Side-chain substitutions in a minibinder for a Staphylococcus UPF0302 protein

The target is a UPF0302 domain-containing protein from Staphylococcus.

Target sequence: MIDKESLNLMKKNFIEYLLFQYKFKSRISVWLLNLIKSDVERLDDIYFVDQSIPNHNTLEISVADTEKTAIQYYDNQIDYRNTNEIFRHIAYERPKFDIKINLTKRDVRLDEILLSQLLLSPDYSLHLHDLYAVTMTPQAELSLINRLQNTIDISLQIHDSEYFYRLSHLLNTLKARSINFPTKD

Starting binder sequence: SREEALRILAGFTGKQLEAARRAAQGLADGDLEKYYDAFMDAFDPDDLKSVFKAIFYLLEQLQ

Nothing here is measured in a lab: a model predicts the structures, and its rating of each interface decides the outcome.

1. K49S, in the binder's fourth helix, is predicted to be neutral. The lysine forms a salt bridge with the target's D39, while its backbone hydrogen-bonds to the target's S38. Serine keeps the backbone bond and replaces the salt bridge with a hydrogen bond to D39, which may make up for the missing charge. Elsewhere, the binder's Y36 loses touch with the target's V30. The starting sequence remains the best design so far.

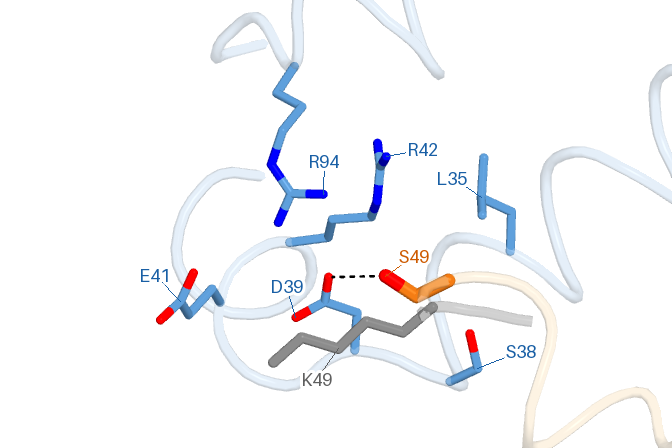
K49S is shown with the old side chain in gray, the new one in orange, and target residues including S38 and D39 in blue. Throughout, dashed lines are the polar contacts of just the one model drawn; a bond that most other predictions lack is treated as absent in the text.

2. L27M, in the binder's second helix, ranks about level with the starting design. Leucine lies against the target's F87 and R88 and makes a backbone hydrogen bond to its N84. Methionine holds on to F87 and N84 but gives up R88. Another fairly long, nonpolar side chain seems to serve about as well here, and with no gain the leucine stays.

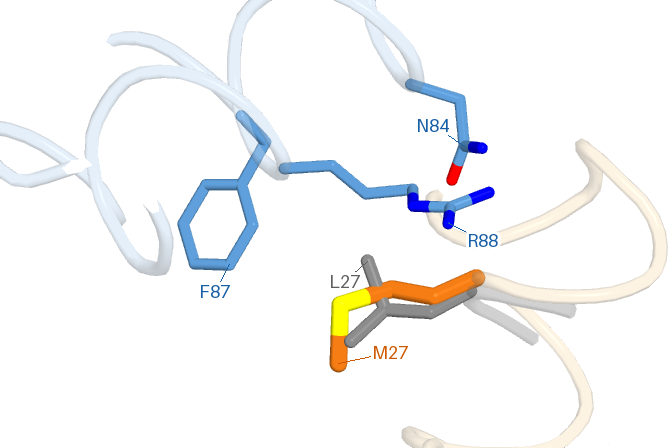
L27M is shown beside the target's N84, F87 and R88.

3. F56H, in the binder's fourth helix, is predicted to be deleterious. The phenylalanine rests on the target's A91 and Y92, where a methyl group and an aromatic ring offer a largely nonpolar surface. Histidine is smaller and more polar, so it plausibly suits that surface less well. The model cannot place this mutant with confidence, leaving its contacts unknown, and F56 is kept.

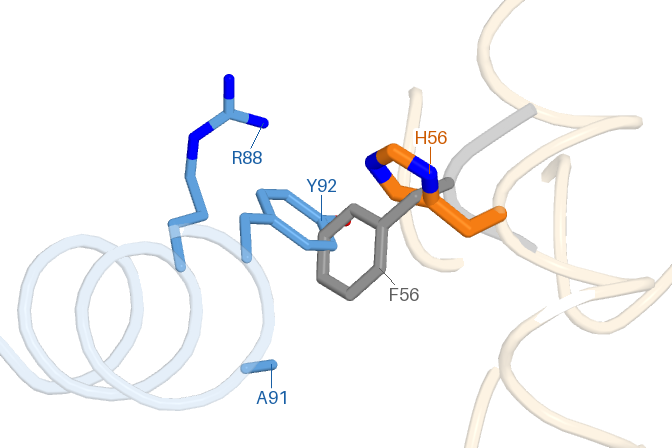
Binder position 56 changes from phenylalanine to histidine near the target's R88, A91 and Y92.

4. F39M, in the binder's third helix, ranks far worse than the best design so far. F39 sits against the target's W31, a tryptophan also contacted by the binder's L32, Y36 and F52. No reliable arrangement emerges for the mutant. Since methionine is hydrophobic too, a reasonable inference is that this spot needs the flat, rigid shape of a ring against the tryptophan. The substitution is dropped.

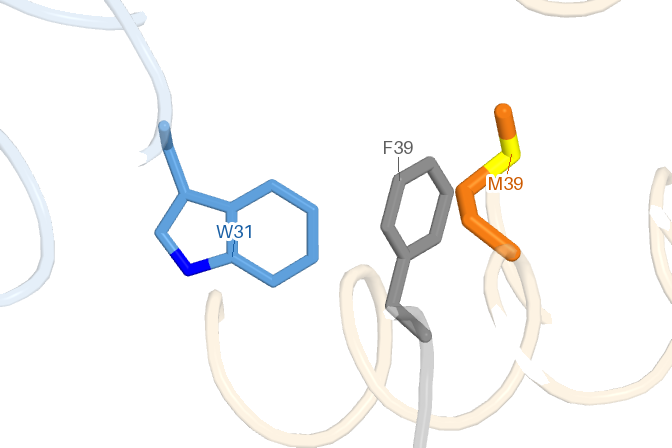
F39M is drawn with the target's W31.

5. K49A removes most of the binder's lysine side chain and scores about the same as the starting design. The salt bridge to the target's D39 disappears, but alanine still lies against the target's S38 and D39, and the backbone hydrogen bond to S38 survives. Together with K49S, this suggests that the positive charge is dispensable in the starting sequence. Alanine brings no advantage, so K49 remains.

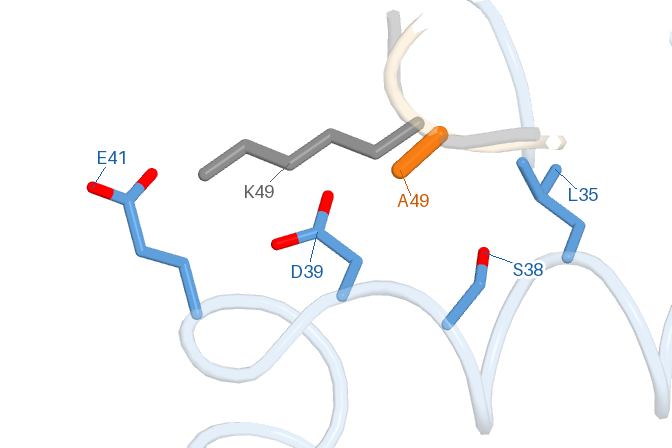
K49A appears among the target's L35, S38, D39 and E41.

6. M40Q, in the binder's third helix, is expected to make little difference. The methionine only grazes the target's W31 and N34, and glutamine, similar in length but polar, makes no consistent contact with the target. There is apparently little to lose in this exchange, in contrast to the one next door at binder position 39. The design keeps M40.

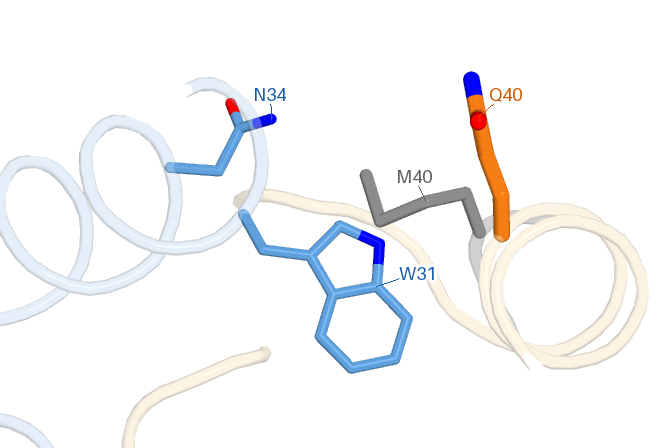
M40Q is shown alongside the target's W31 and N34.

7. With F52Q in its fourth helix, the binder is much less likely to bind, by the model. F52 nestles among the target's W31, L35 and F87, a hydrophobic patch assembled from two distant stretches of the chain. The mutant's predicted complex is too uncertain to read. Glutamine would probably cover less of the patch and bury a polar amide with few hydrogen-bonding partners. The phenylalanine stays.

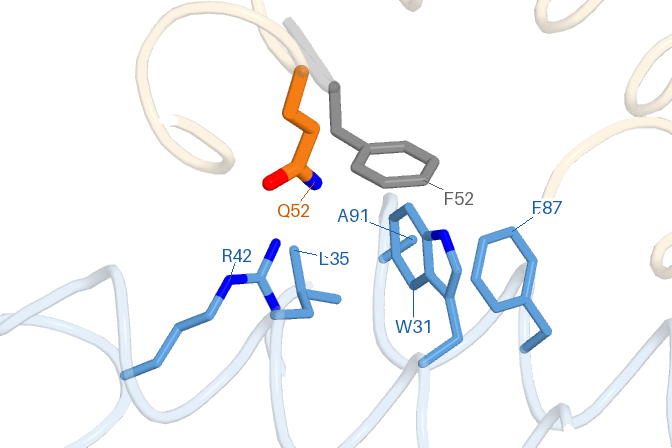
F52Q is shown with target residues including W31, L35 and F87.

8. L27T, back in the binder's second helix, scores below the best design so far. Leucine reaches the target's F87 and R88, but the threonine mutant gives no dependable contacts to compare. Threonine is shorter, more polar and branched close to the backbone, which helices tend to disfavor. Any of these traits could explain why it falls behind where methionine holds level. L27 is retained.

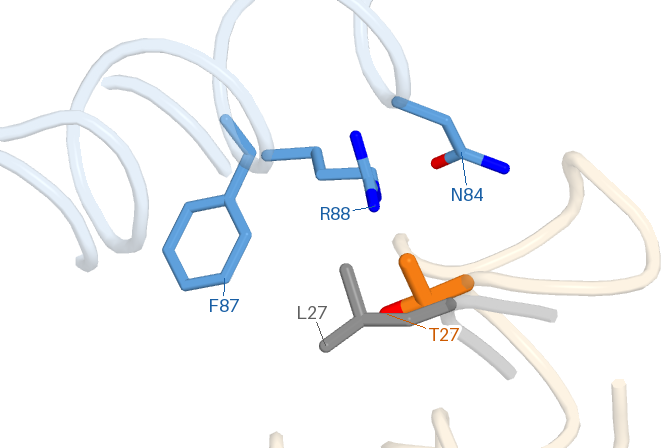
The target's N84, F87 and R88 are drawn around the binder's L27T.

9. L59Y, near the end of the binder's fourth helix, is predicted to be strongly beneficial. Leucine hardly reaches the target's R88, whereas tyrosine lies against both R88 and the target's Y92. The binder's neighboring E60, already hydrogen-bonded to Y92, now also fits closely against it. The longer aromatic side chain probably fills a gap at this edge, offering a flat face that suits arginine and tyrosine alike. This mutant becomes the best design so far.

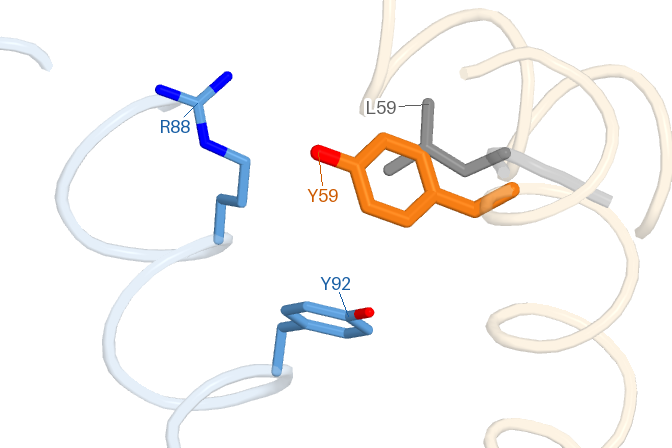
L59Y is shown with the target's R88 and Y92.

10. F39M, now made in the binder carrying L59Y, again ranks far worse. The substitution takes away the phenyl ring that meets the target's W31, and once more the model finds no convincing placement for the mutant. The added contacts at binder position 59 do not seem to compensate, which strengthens the case for a ring at position 39. The design goes on with F39.

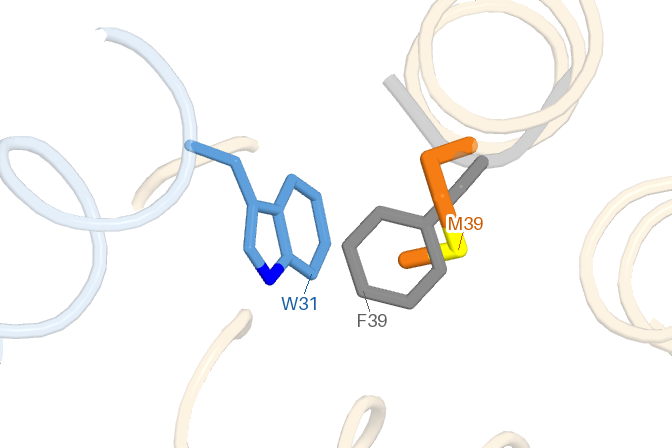
F39M is shown next to the target's W31, this time in the binder carrying L59Y.

11. Y35A, in the binder's third helix, is expected to hurt a great deal. The tyrosine makes only glancing contact with the target's W31, and the mutant cannot be positioned reliably, so direct contacts do not explain the size of the effect. One possibility is that the large ring supports the binder's own fold and holds neighboring interface residues in place. Y35 is kept.

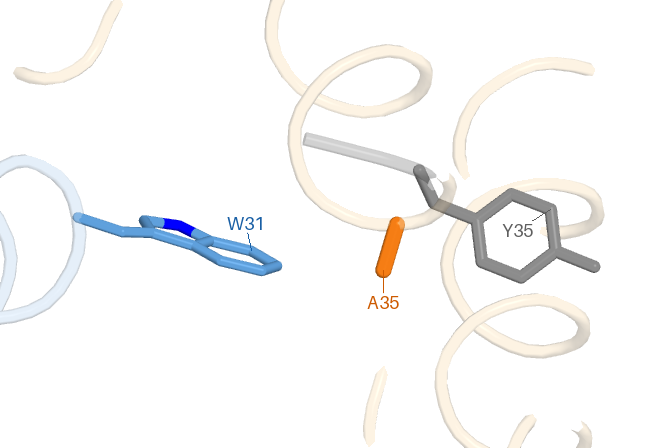
The binder's Y35A is drawn together with the target's W31.

12. K49A, repeated with L59Y present, ranks worse than the best design so far. The local changes match the earlier attempt: alanine loses the salt bridge to the target's D39, touches its S38 and D39, and preserves the backbone hydrogen bond. The charge pair may matter more in this background, although the contacts do not show why. A neutral result in one sequence need not transfer to another, and the lysine stays.

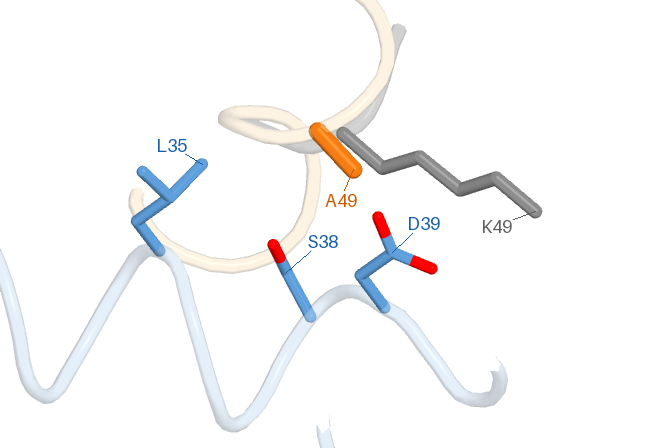
K49A in the L59Y binder is shown with the target's L35, S38 and D39.

13. L48F, early in the binder's fourth helix, scores above the best design so far. Phenylalanine keeps leucine's contacts with the target's N34 and L35 and also reaches its W31. Elsewhere, the binder's E33 gains a backbone hydrogen bond with the target's R27, and the binder's D46 no longer sits close to the target's similarly charged E16. Fuller coverage of the tryptophan is a likely reason, perhaps helped by these other shifts. L48F is carried forward with L59Y.

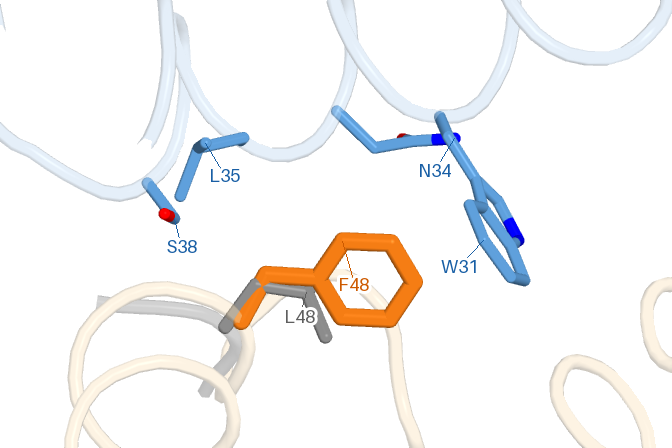
L48F appears among the target's W31, N34, L35 and S38.

14. A28V, in the binder's second helix, is predicted to be strongly deleterious. The alanine has no stable contact with the target, and the model is unsure where the valine mutant sits, so the interface offers no explanation. Valine is bulkier and less comfortable in a helix, and it may disturb the way the binder's own helices fit together. The design retains A28.

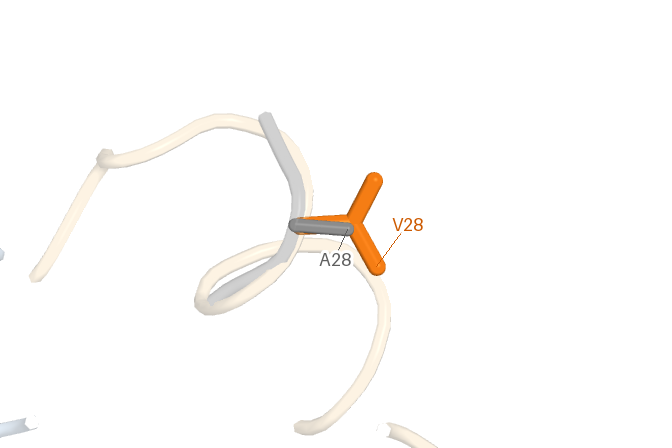
The A28V mutant is laid onto the earlier design's pose, with no target residue near enough to draw.

15. Y36L, in the third helix, makes the binder less likely to bind, by the model. Tyrosine lies along the target's R27 and W31, and leucine touches both of these as well as the target's I28. Meanwhile, the binder's E33 trades its backbone hydrogen bond with R27 for a hydrogen bond to the target's T83. Despite the new contacts, leucine may match the flat groups of arginine and tryptophan less well than a ring does. Y36 stays.

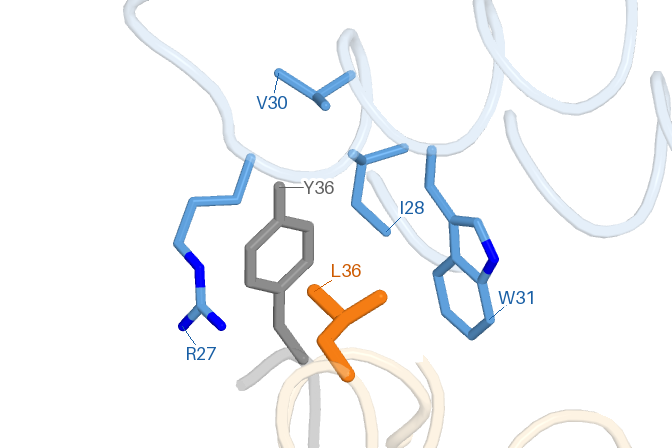
Y36L is shown with the target's R27, I28, V30 and W31.

16. F56H, this time in the binder carrying L48F and L59Y, ranks worse than the best design so far. Here the mutant's contacts can be read: histidine still meets the target's Y92 but loses its A91. The binder's E60 also loses both its hydrogen bond and its close fit with Y92, and the binder's E33 loses its backbone bond with the target's R27. The smaller, more polar ring appears to loosen the interface beyond its own position, and it is not adopted.

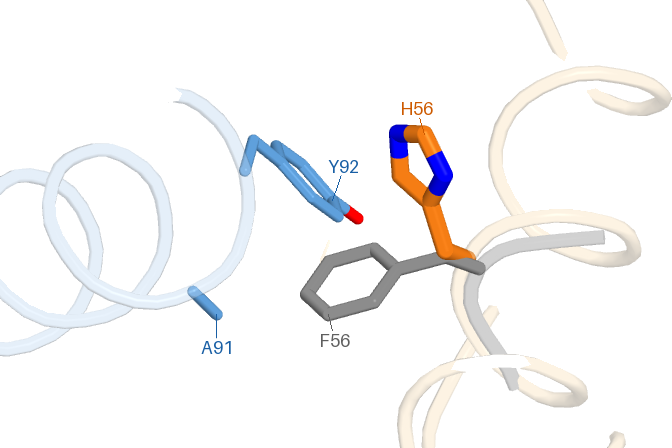
F56H in the binder carrying L48F and L59Y is drawn beside the target's A91 and Y92.

17. F56V, at the same binder position, scores far below the best design so far. Like histidine, valine touches the target's Y92 and misses its A91. In addition, the binder's F48 loses contact with the target's W31. Valine is nonpolar yet fares worse than histidine, so polarity alone cannot account for both results. Reach and a flat ring probably matter, and F56, which supplies both, is kept.

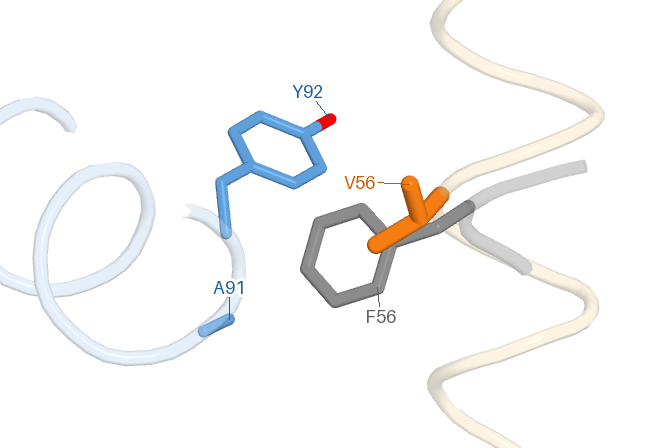
F56V is shown with the target's A91 and Y92.

18. F48Y adds a hydroxyl to the ring at binder position 48 and is predicted to be neutral. Tyrosine contacts the target's W31, N34 and L35 just as phenylalanine does, and no new hydrogen bond appears. The shared ring seems to do the work, with the hydroxyl simply tolerated. F48 remains in place.

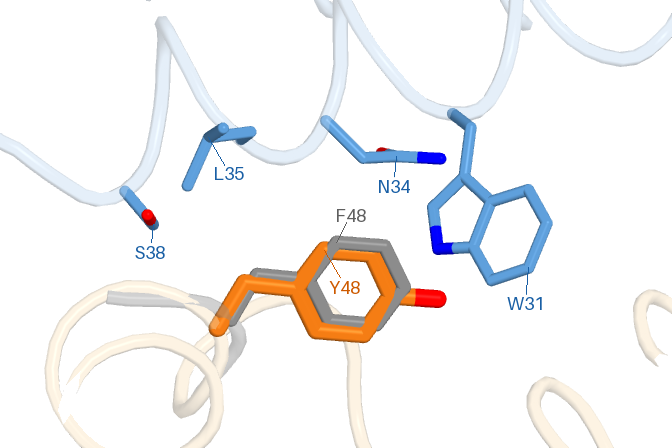
F48Y is drawn among the target's W31, N34, L35 and S38.

The best design overall carries L48F and L59Y. It ranks far better than the starting binder, and its interface is predicted with confidence.

Final binder sequence: SREEALRILAGFTGKQLEAARRAAQGLADGDLEKYYDAFMDAFDPDDFKSVFKAIFYLYEQLQ

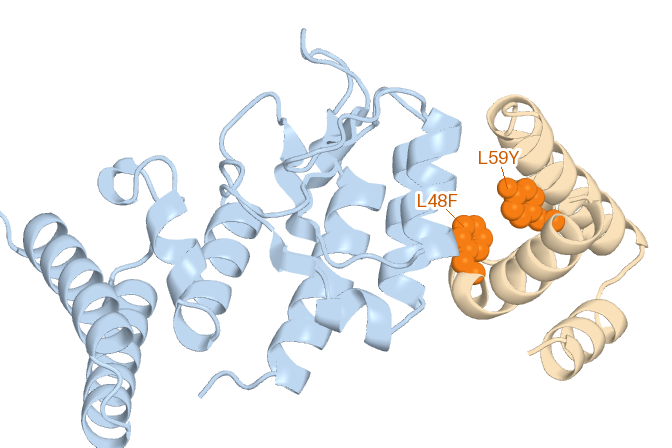
The whole final complex is shown with the target in pale blue, the binder in pale orange, and the side chains changed by L48F and L59Y as orange spheres.

The predictions favor a binder that surrounds the target's W31, and the nearby L35 and F87, with aromatic side chains. The binder's Y36, F39 and F52 each outrank the nonaromatic replacement tried, and at position 48 phenylalanine improves on leucine, with tyrosine about equal to it. The binder's L32 shares this surface but is untested, while position 27 accepts leucine or methionine against the target's F87. Rings are also favored at the patch formed by the target's R88, A91 and Y92, where phenylalanine does best at binder position 56 and tyrosine at 59. In the final complex, F56 covers A91 and Y92, and Y59 rests on R88.

Around these patches, the modelled interface pairs opposite charges: the binder's E33 and D37 with the target's R27, the binder's D46 with the target's K37, and the binder's K49 with the target's D39. Only K49 is varied, and lysine is the safer choice because alanine ranks worse once Y59 is present. The predictions argue against smaller or nonaromatic replacements for the interface rings, and against threonine at binder position 27. They also favor leaving the binder's Y35 large and its A28 small, even though these residues make little or no contact with the target.